Scientist: The target is a metallopeptidase from Desulfurococcaceae.

Its sequence is: MNRKRYFYDNNLEMLLKDVVNTLKDYFPNIKIDNVKVVVCRNCKSKALARIYMLPPVWRFVLGLEPMYVIEVIEKNFSLLTQSEKIKVFIHELLHIPKNFSGGLRPHGKYVNSYLVDKLYKEYVKRKACVT

The starting minibinder is: SVAEEIEKLLKKVSVLLARPDPDDDDKDKDKDNRIDLNAADFVGKEMMKYAREGEFKDLEGLAERLKALYGDDTEDDREIRKLLTKVIKMAKGQ

This is the structural model for those sequences.
């Protein structure tokens, strides 16, 4: 029986941290310990990835800061090269409000392929400058 | 142009990939607290971008990996494979 399972992936966690650190001026207020990456194995979904916010009422009751989960759908996400995975993480990070206040910014003005491509090119440029 | 012909094929692929599947976990989602990145939308846009930019090796590679997810079990799967095979052939010819 192929049951849905969640697990952590250290390489993806480190990749997300690398993206945030490399693009720090675009993501200056990301509390990286509050952004989790999980892999969903045996997920029957048309999504490549999805981002969750901690619901505001639960955040209030538990006395927590804003928190996010980036869930990657293993079957679909495994299609991607490392470069394409970086673009997905840039895409997901753009959903997070710039001041880390909680909530999710929608697709459109704040989250789109043009912005992802712009930031990806900057990421590549900055990585090429590191010795 | 080759890029325009590839884009037409990829739009047809995107339609087939968007077909609802009653077994999908997507119906179990908390819409108020979650946003999905659709795989067909992302992968389709990346392939169209590769074609427009003349990155035909990247296009070929992504199309091959996408094609490998589909067999011959349904008419939709066969059509997806057929369209992606055309895309791969066009990319190799560049």
């Amino acid at each position: 029986m192929n049951r849905k399972r969640y697990f952590y992936d250290n390489n993806l966690e480190m990749l997300l941290k690398d993206v945030v650190n490399t693009l720090k001026d675009y993501f200056p207020n990301i509390k990286i310990d509050n952004v989790k990456v999980v892999v969903c194995r045996n997920c029957k979904s048309k999504a490549l990835a999805r981002i969750y916010m901690l619901p505001p009422v639960w955040r209030f009751v538990l006395g927590l800061e804003p928190m996010y989960v980036i869930e990657v759908i293993e079957k679909n996400f495994s299609l991607l090269t490392q470069s394409e995975k970086i673009k997905v993480f840039i895409h997901e990070l753009l959903h997070i409000p710039k001041n880390f206040s909680g909530g999710l910014r929608p697709h459109g003005k704040y989250v789109n392929s043009y912005l992802v491509d712009k930031l990806y090119k900057e990421y590549v440029k900055r990585k090429a400058c590191v010795t | 142009s080759v890029a325009e012909e590839i884009e037409k094929l990829l739009k047809k692929v995107s339609v087939l990939l968007a077909r609802p599947d009653p077994d999908d976990d997507d119906k179990d989602k908390d819409k108020d607290n979650r946003i999905d990145l659709n795989a067909a939308d992302f992968v389709g846009k990346e392939m169209m971008k590769y074609a427009r930019e003349g990155e035909f090796k990247d296009l070929e590679g992504l199309a091959e990996r996408l094609k490998a997810l589909y067999g011959d079990d349904t008419e939709d799967d066969r059509e997806i494979r057929k369209l992606l095979t055309k895309v791969i052939k066009m990319a190799k010819g560049q």

Colleague: All structures and binding outcomes here are computed predictions, not measurements.

Scientist: If we change binder Asn33 to Val, Asp36 to Val, Glu46 to Arg and Tyr50 to Asn, is binding predicted to be stronger or weaker?

Colleague: Far weaker in the prediction, so the starting design remains the incumbent. Val33 loses the backbone hydrogen bond to target Met53, Val36 the salt bridge to target Arg50, and Asn50 the hydrogen bond to target Glu84. Arg46 forms a salt bridge with target Glu84 instead of Lys87. The polar losses probably outweigh that new pairing, though no replacement can be blamed alone.

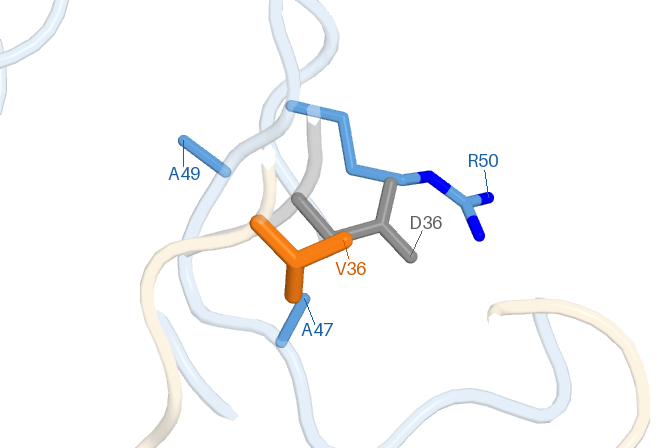
Binder Asp36 to Val, with the old side chain gray, the new one orange, and target Ala47, Ala49 and Arg50 blue. Here and below, any dashes link polar atoms that lie close in one sampled model; some don't hold up in repeat predictions, and the text doesn't count them.

Scientist: What's the verdict on binder Ala39 to Tyr?

Colleague: Unfavourable, with weaker predicted binding. At this position in the binder's second helix, both residues make a backbone hydrogen bond with target Lys46 and rest against target Leu48 and Asn76. Tyrosine adds packing with Lys46, while binder Lys49 stops packing against target Asp117. These small shifts don't clearly explain the decline.

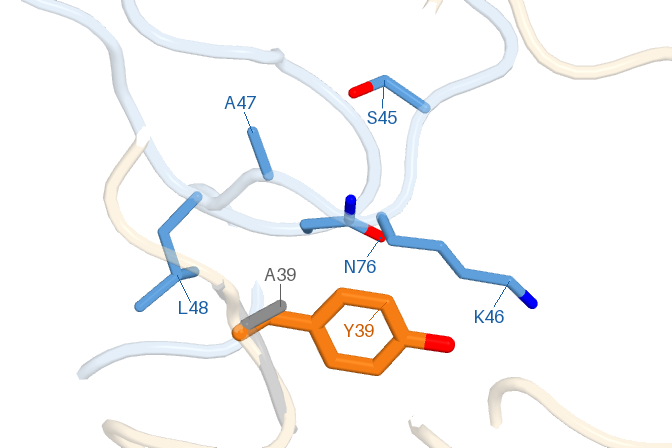
Binder Ala39 to Tyr, beside target Lys46, Leu48 and Asn76.

Scientist: Is the binder's Ile35 to Ser variant expected to hold more tightly or more loosely than the incumbent?

Colleague: Neither; it's expected to bind about as well, and isn't kept. This strand position retains its backbone pairing with target Ile51. Serine gives up contact with target Leu104 but hydrogen-bonds to target His95, so a polar gain may offset a hydrophobic loss.

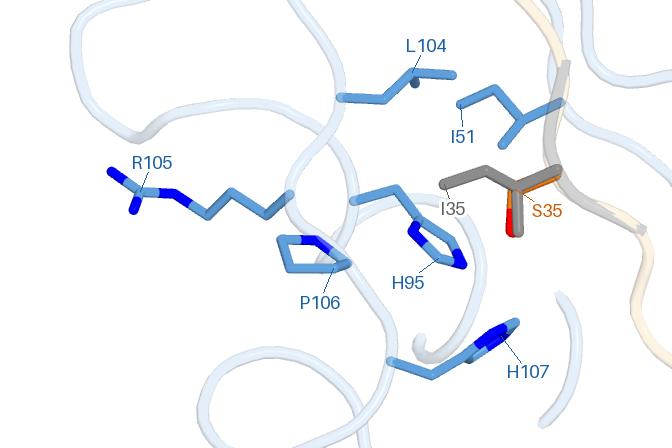
Binder Ile35 to Ser, near target Ile51, His95 and Leu104.

Scientist: If binder Ile35 to Ser comes with Ala39 to Phe, Leu69 to Ser and Met90 to Leu, would you predict a stronger or weaker binder?

Colleague: Stronger, as modelled, and this becomes the incumbent. Phe39 keeps alanine's contacts and also reaches target Leu79. Ser35 again bonds to target His95, Ser69 in the third helix still meets Leu79, and Leu90 in the fourth has no lasting target contact. The ring's added hydrophobic contact is a plausible contributor, since Ser35 alone is neutral, but the gain belongs to the whole set.

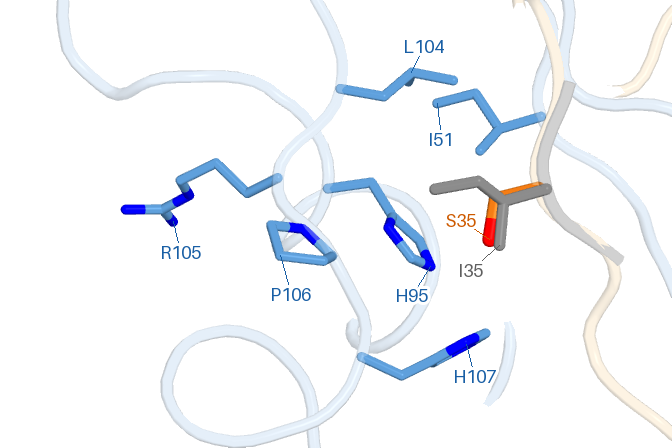
Binder Ile35 to Ser, with target Ile51, His95, Leu104 and His107.

Scientist: What's the verdict on binder Asp26 to Asn, Asn33 to Phe, Leu62 to Ala and Arg65 to Leu?

Colleague: Very unfavourable: predicted binding is much weaker. In the binder's loop, Asp26 hydrogen-bonds to target Ser45 and the Lys46 backbone and pairs with target Arg50, whereas neutral Asn26 only grazes Arg50. In the third helix, Leu65 lies against target Leu79 but loses arginine's bond to that residue's backbone and its salt bridge to target Glu84. Ala62 sheds faint contacts. Phe33 extends to target Pro56, apparently too little compensation.

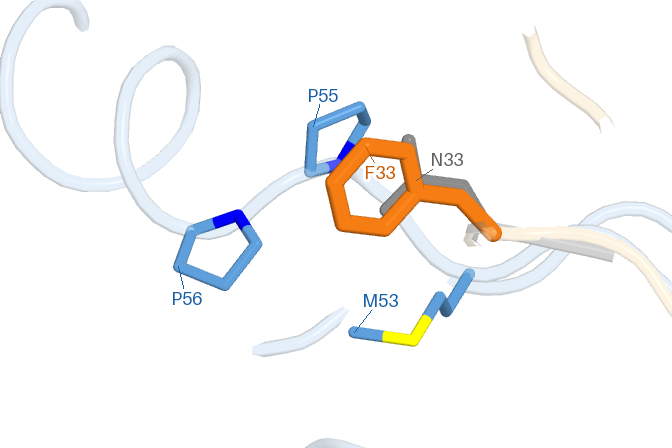
Binder Asn33 to Phe, beside target Met53, Pro55 and Pro56.

Scientist: Does binder Phe39 to Trp give tighter or looser predicted binding than the incumbent?

Colleague: Looser, by the prediction, so Phe39 stays. Tryptophan keeps the same partners and adds target Leu80, but binder Asp24 loses its salt bridge to target Lys46, and binder Glu46 its packing against target Lys87. The larger ring may shift the fit elsewhere.

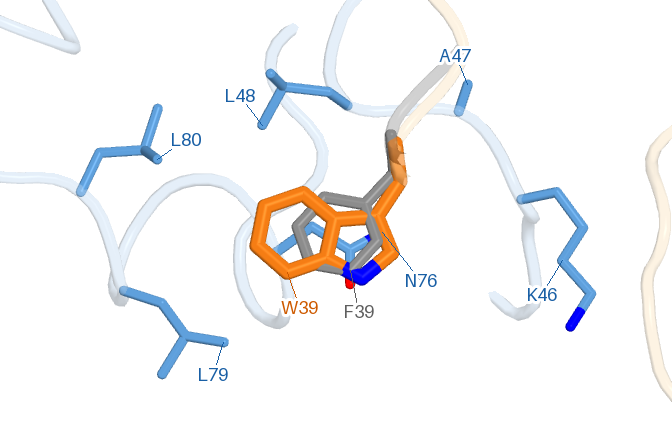
Binder Phe39 to Trp, among target Leu48, Asn76, Leu79 and Leu80.

Scientist: With binder Lys45 to Gln, would you expect stronger or weaker binding?

Colleague: Neither; computed binding is comparable, and the incumbent stands. Either side chain at this second-helix position only brushes target Ser113, so the charge seems to matter little.

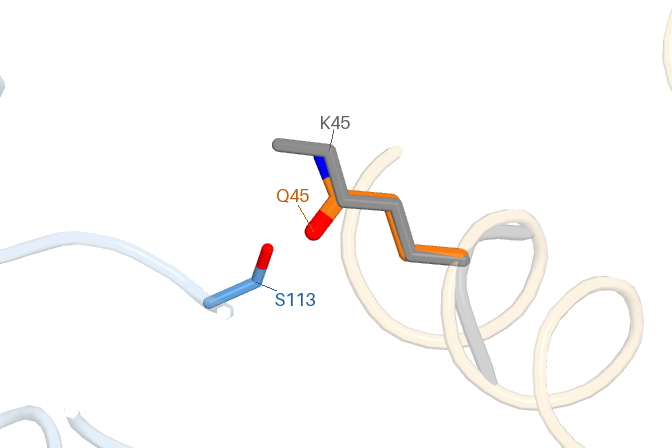
Binder Lys45 to Gln, near target Ser113.

Scientist: What's the verdict on binder Asp36 to Asn, Leu37 to Ala, Phe42 to Leu and Tyr50 to Leu?

Colleague: Unfavourable, with far weaker predicted binding. The variant can't be placed reliably on the target, so its contacts are unknown. In the incumbent, Leu37 nestles against target Leu48, Val88 and His91, and Phe42 covers an overlapping patch that includes target Leu80. Asp36 lies against target Arg50, and Tyr50 hydrogen-bonds to target Glu84. Shrinking Leu37 and Phe42 may hollow out the interface's hydrophobic centre, though the other replacements could matter too.

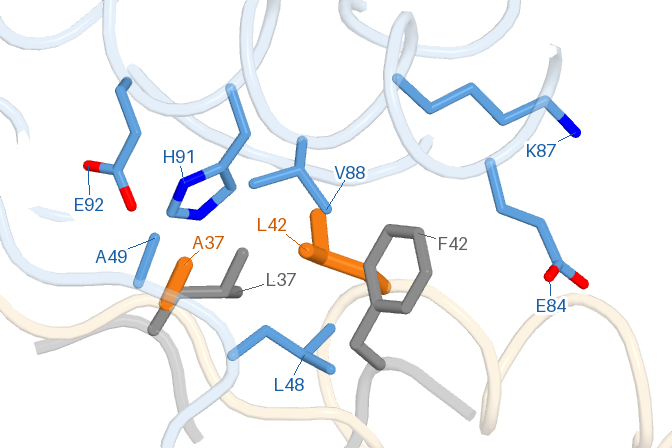
Binder Leu37 to Ala and Phe42 to Leu, with target Leu48, Lys87, Val88 and His91.

Scientist: Is the binder's Lys29 to Arg variant predicted to bind more tightly or more loosely?

Colleague: Neither; it's predicted to bind about as well, so Lys29 remains. The replacement preserves the charge at a loop position where neither residue engages the target consistently.

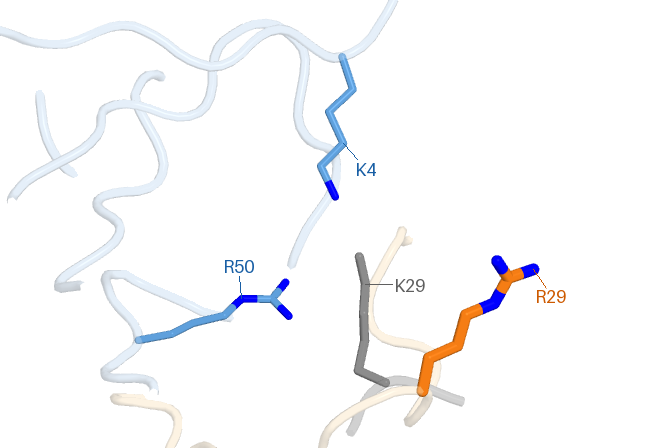
Binder Lys29 to Arg, with target Lys4 and Arg50.

Scientist: If we change binder Asn38 to Ser, is the modelled binding stronger or weaker?

Colleague: Stronger in the prediction, and Ser38 joins the incumbent. Both residues sit on the binder's strand and only skim target Lys46, Ala47 and Leu48, so the contacts don't explain the gain.

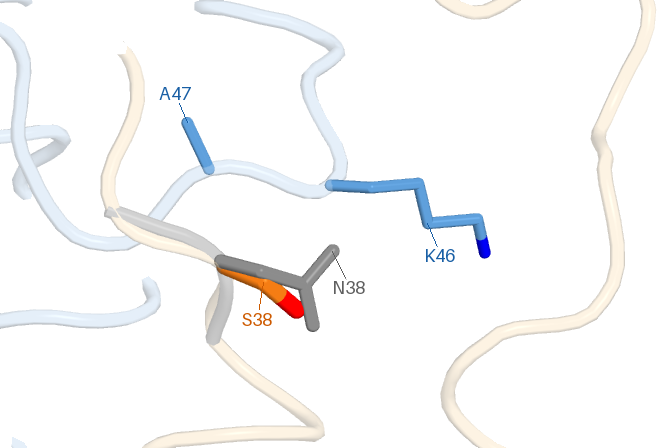
Binder Asn38 to Ser, beside target Lys46 and Ala47.

Scientist: What's the verdict on binder Val13 to Ala, Ser38 to Thr, Phe39 to Leu and Glu46 to Met?

Colleague: Unfavourable: computed binding weakens. Leu39 still meets target Asn76 but no longer packs against target Leu48 or Leu79. Uncharged Met46 loses the salt bridge to target Lys87. Thr38 touches as lightly as serine does, and position 13 has no stable target contact either way. The lost ring and charge pair are the likeliest causes, but their effects can't be separated.

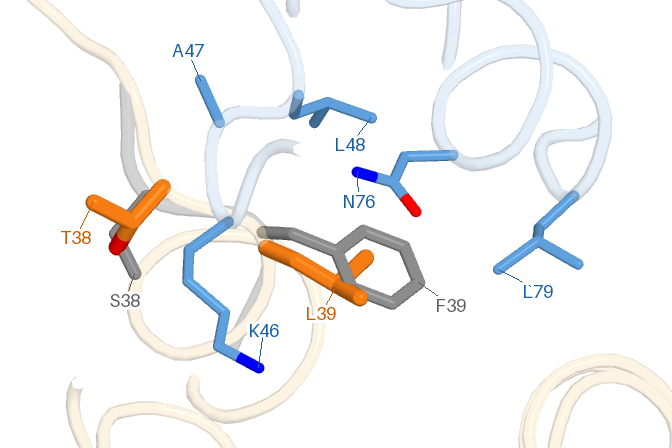
Binder Phe39 to Leu and Ser38 to Thr, near target Lys46, Leu48, Asn76 and Leu79.

Scientist: With Ser38 now in the binder, is Phe39 to Trp expected to bind more tightly or more loosely than the incumbent?

Colleague: More loosely again, as predicted. Tryptophan reaches target Leu80 as before, and binder Asp24 again loses its salt bridge to target Lys46. The bond from binder Arg19's backbone to that lysine goes too. The repeat suggests that extra bulk here disturbs the binder's loop.

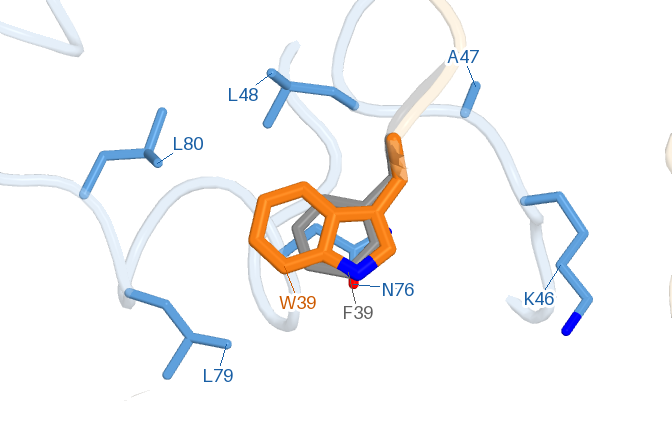
Binder Phe39 to Trp, with target Lys46, Leu48, Leu79 and Leu80.

Scientist: Would binder Asp23 to Glu make predicted binding stronger or weaker?

Colleague: Neither; the prediction is comparable, and Asp23 stays. The longer side chain turns a glancing contact with target Lys44 into a salt bridge. On a loop, the cost of shedding water and restraining flexible side chains may cancel that attraction.

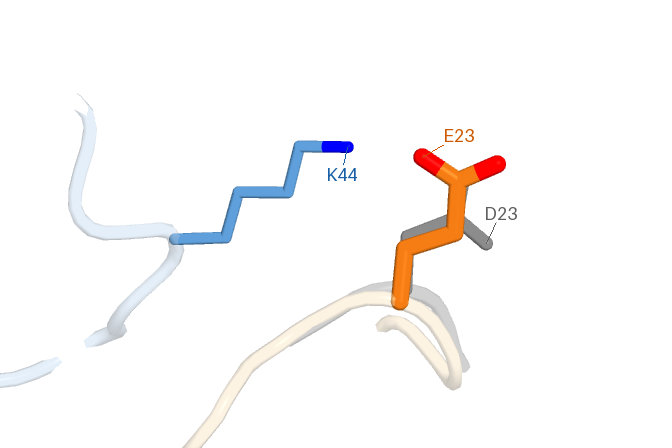
Binder Asp23 to Glu, beside target Lys44.

Scientist: What's the verdict on binder Asp26 to Phe, Asp32 to Val, Asn33 to Trp and Phe39 to Gln?

Colleague: Very unfavourable, with a large drop in modelled binding. Phe26 leans against target Lys4 and Arg50 but can't reproduce aspartate's hydrogen bonds or salt bridge. Polar Gln39 loses the packing with target Leu48 and Leu79. Val32 drops a faint contact with target Met53, while Trp33 adds target Pro56. Both variants lacking binder Asp26 fare badly, which suggests it matters, although both also put a ring at position 33.

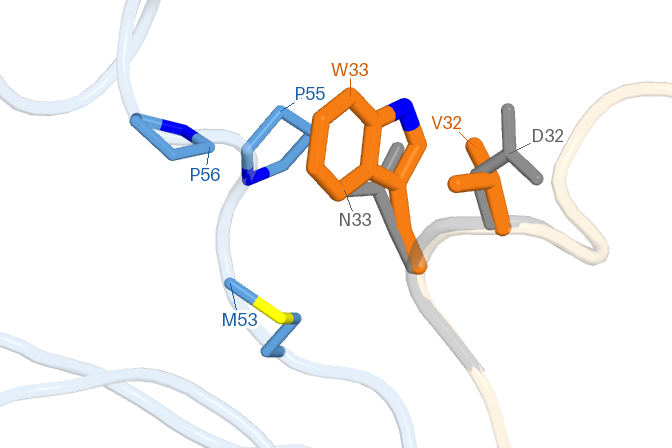
Binder Asn33 to Trp and Asp32 to Val, near target Met53, Pro55 and Pro56.

Scientist: Would you expect a binder with Leu17 to Ser, Asp25 to Gln, Ser35 to Gly and Phe42 to His to hold more tightly or more loosely?

Colleague: Far more loosely, according to the prediction. Asp25 ties the loop down through a salt bridge to target Lys4 and backbone hydrogen bonds with target Lys44 and Arg50; Gln25 keeps none of these. Gly35 retains backbone pairing but has no hydroxyl for target His95. Smaller, more polar His42 holds target Leu48 and Val88 while losing Leu80, Glu84 and Lys87. Position 17 remains marginal. The damage may well be spread across loop, strand and helix.

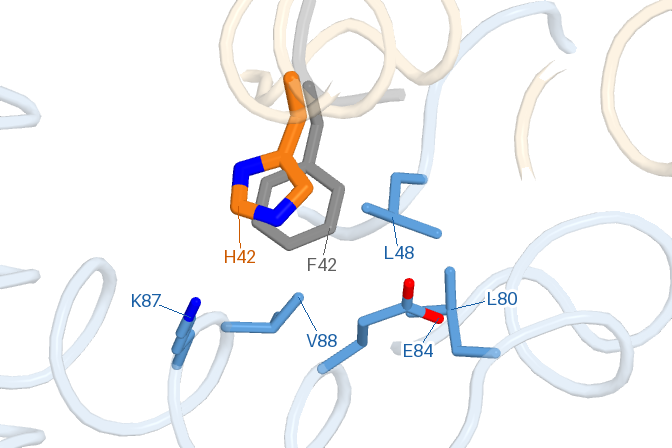
Binder Phe42 to His, among target Leu48, Leu80, Glu84, Lys87 and Val88.

Scientist: If we change binder Asp25 to Asn, Lys49 to Glu, Arg65 to Tyr and Leu66 to Gln, is predicted binding stronger or weaker?

Colleague: Much weaker, as computed. Asn25 loses aspartate's contacts despite its similar shape, hinting that charge matters there. Glu49 puts a negative charge beside target Asp117, where lysine forms a salt bridge. Tyr65 rests on target Leu79 but gives up arginine's bonds to that backbone and to target Glu84, and Gln66 loses a light touch on Leu79. Broken charge pairing is the likely theme, with no single cause isolated.

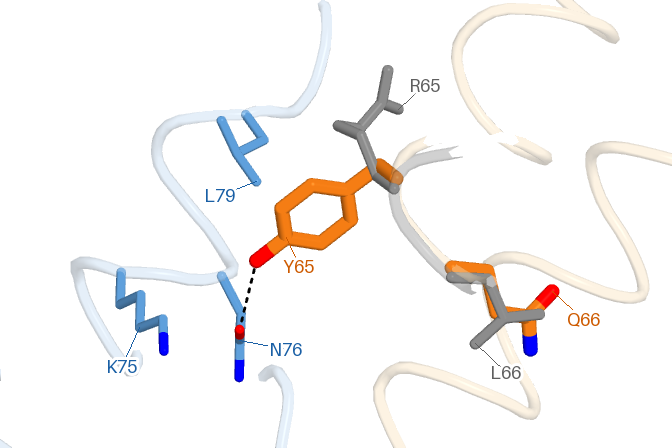
Binder Arg65 to Tyr and Leu66 to Gln, with the old binder laid onto the new pose, near target Lys75, Asn76 and Leu79.

Scientist: Which design comes out best overall?

Colleague: The incumbent carrying Ile35 to Ser, Asn38 to Ser, Ala39 to Phe, Leu69 to Ser and Met90 to Leu. It's predicted to bind better than the start, with a confidently modelled interface.

Its sequence is: SVAEEIEKLLKKVSVLLARPDPDDDDKDKDKDNRSDLSFADFVGKEMMKYAREGEFKDLEGLAERLKASYGDDTEDDREIRKLLTKVIKLAKGQ

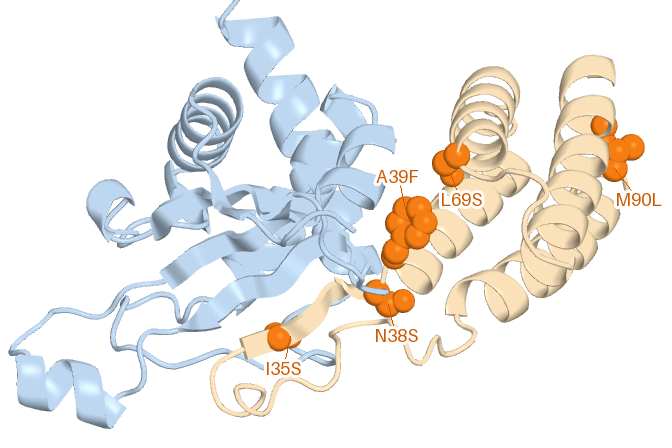
The whole final complex, with the target pale blue, the binder pale orange and side chains that differ from the start as orange spheres.

Scientist: So what does this target want from a binder?

Colleague: The predictions favor a binder whose backbone, at positions 33, 35, 37 and 39, pairs with the target stretch from Lys46 to Met53. Hydrophobic binder Leu37, Phe39 and Phe42 gather around target Leu48 and reach Leu79, Leu80 and Val88. Binder position 35 accepts isoleucine or serine, while 38 does better with serine than asparagine.

Around that centre, they favor complementary charges: binder Asp24, Asp25, Asp26 and Asp36 facing target Lys4, Lys46 and Arg50, and binder Glu46, Lys49 and Arg65 pairing with target Lys87, Asp117 and Glu84 respectively. Binder Tyr50 also offers Glu84 a hydrogen bond. Support for these charges, and for Leu37 and Phe42, comes from contacts and combined replacements, so their individual weights are uncertain.

The predictions argue against stripping those charges, shrinking the hydrophobic centre, or putting tyrosine or tryptophan at binder position 39. An added contact alone doesn't assure a predicted gain, particularly when existing ones are lost with it.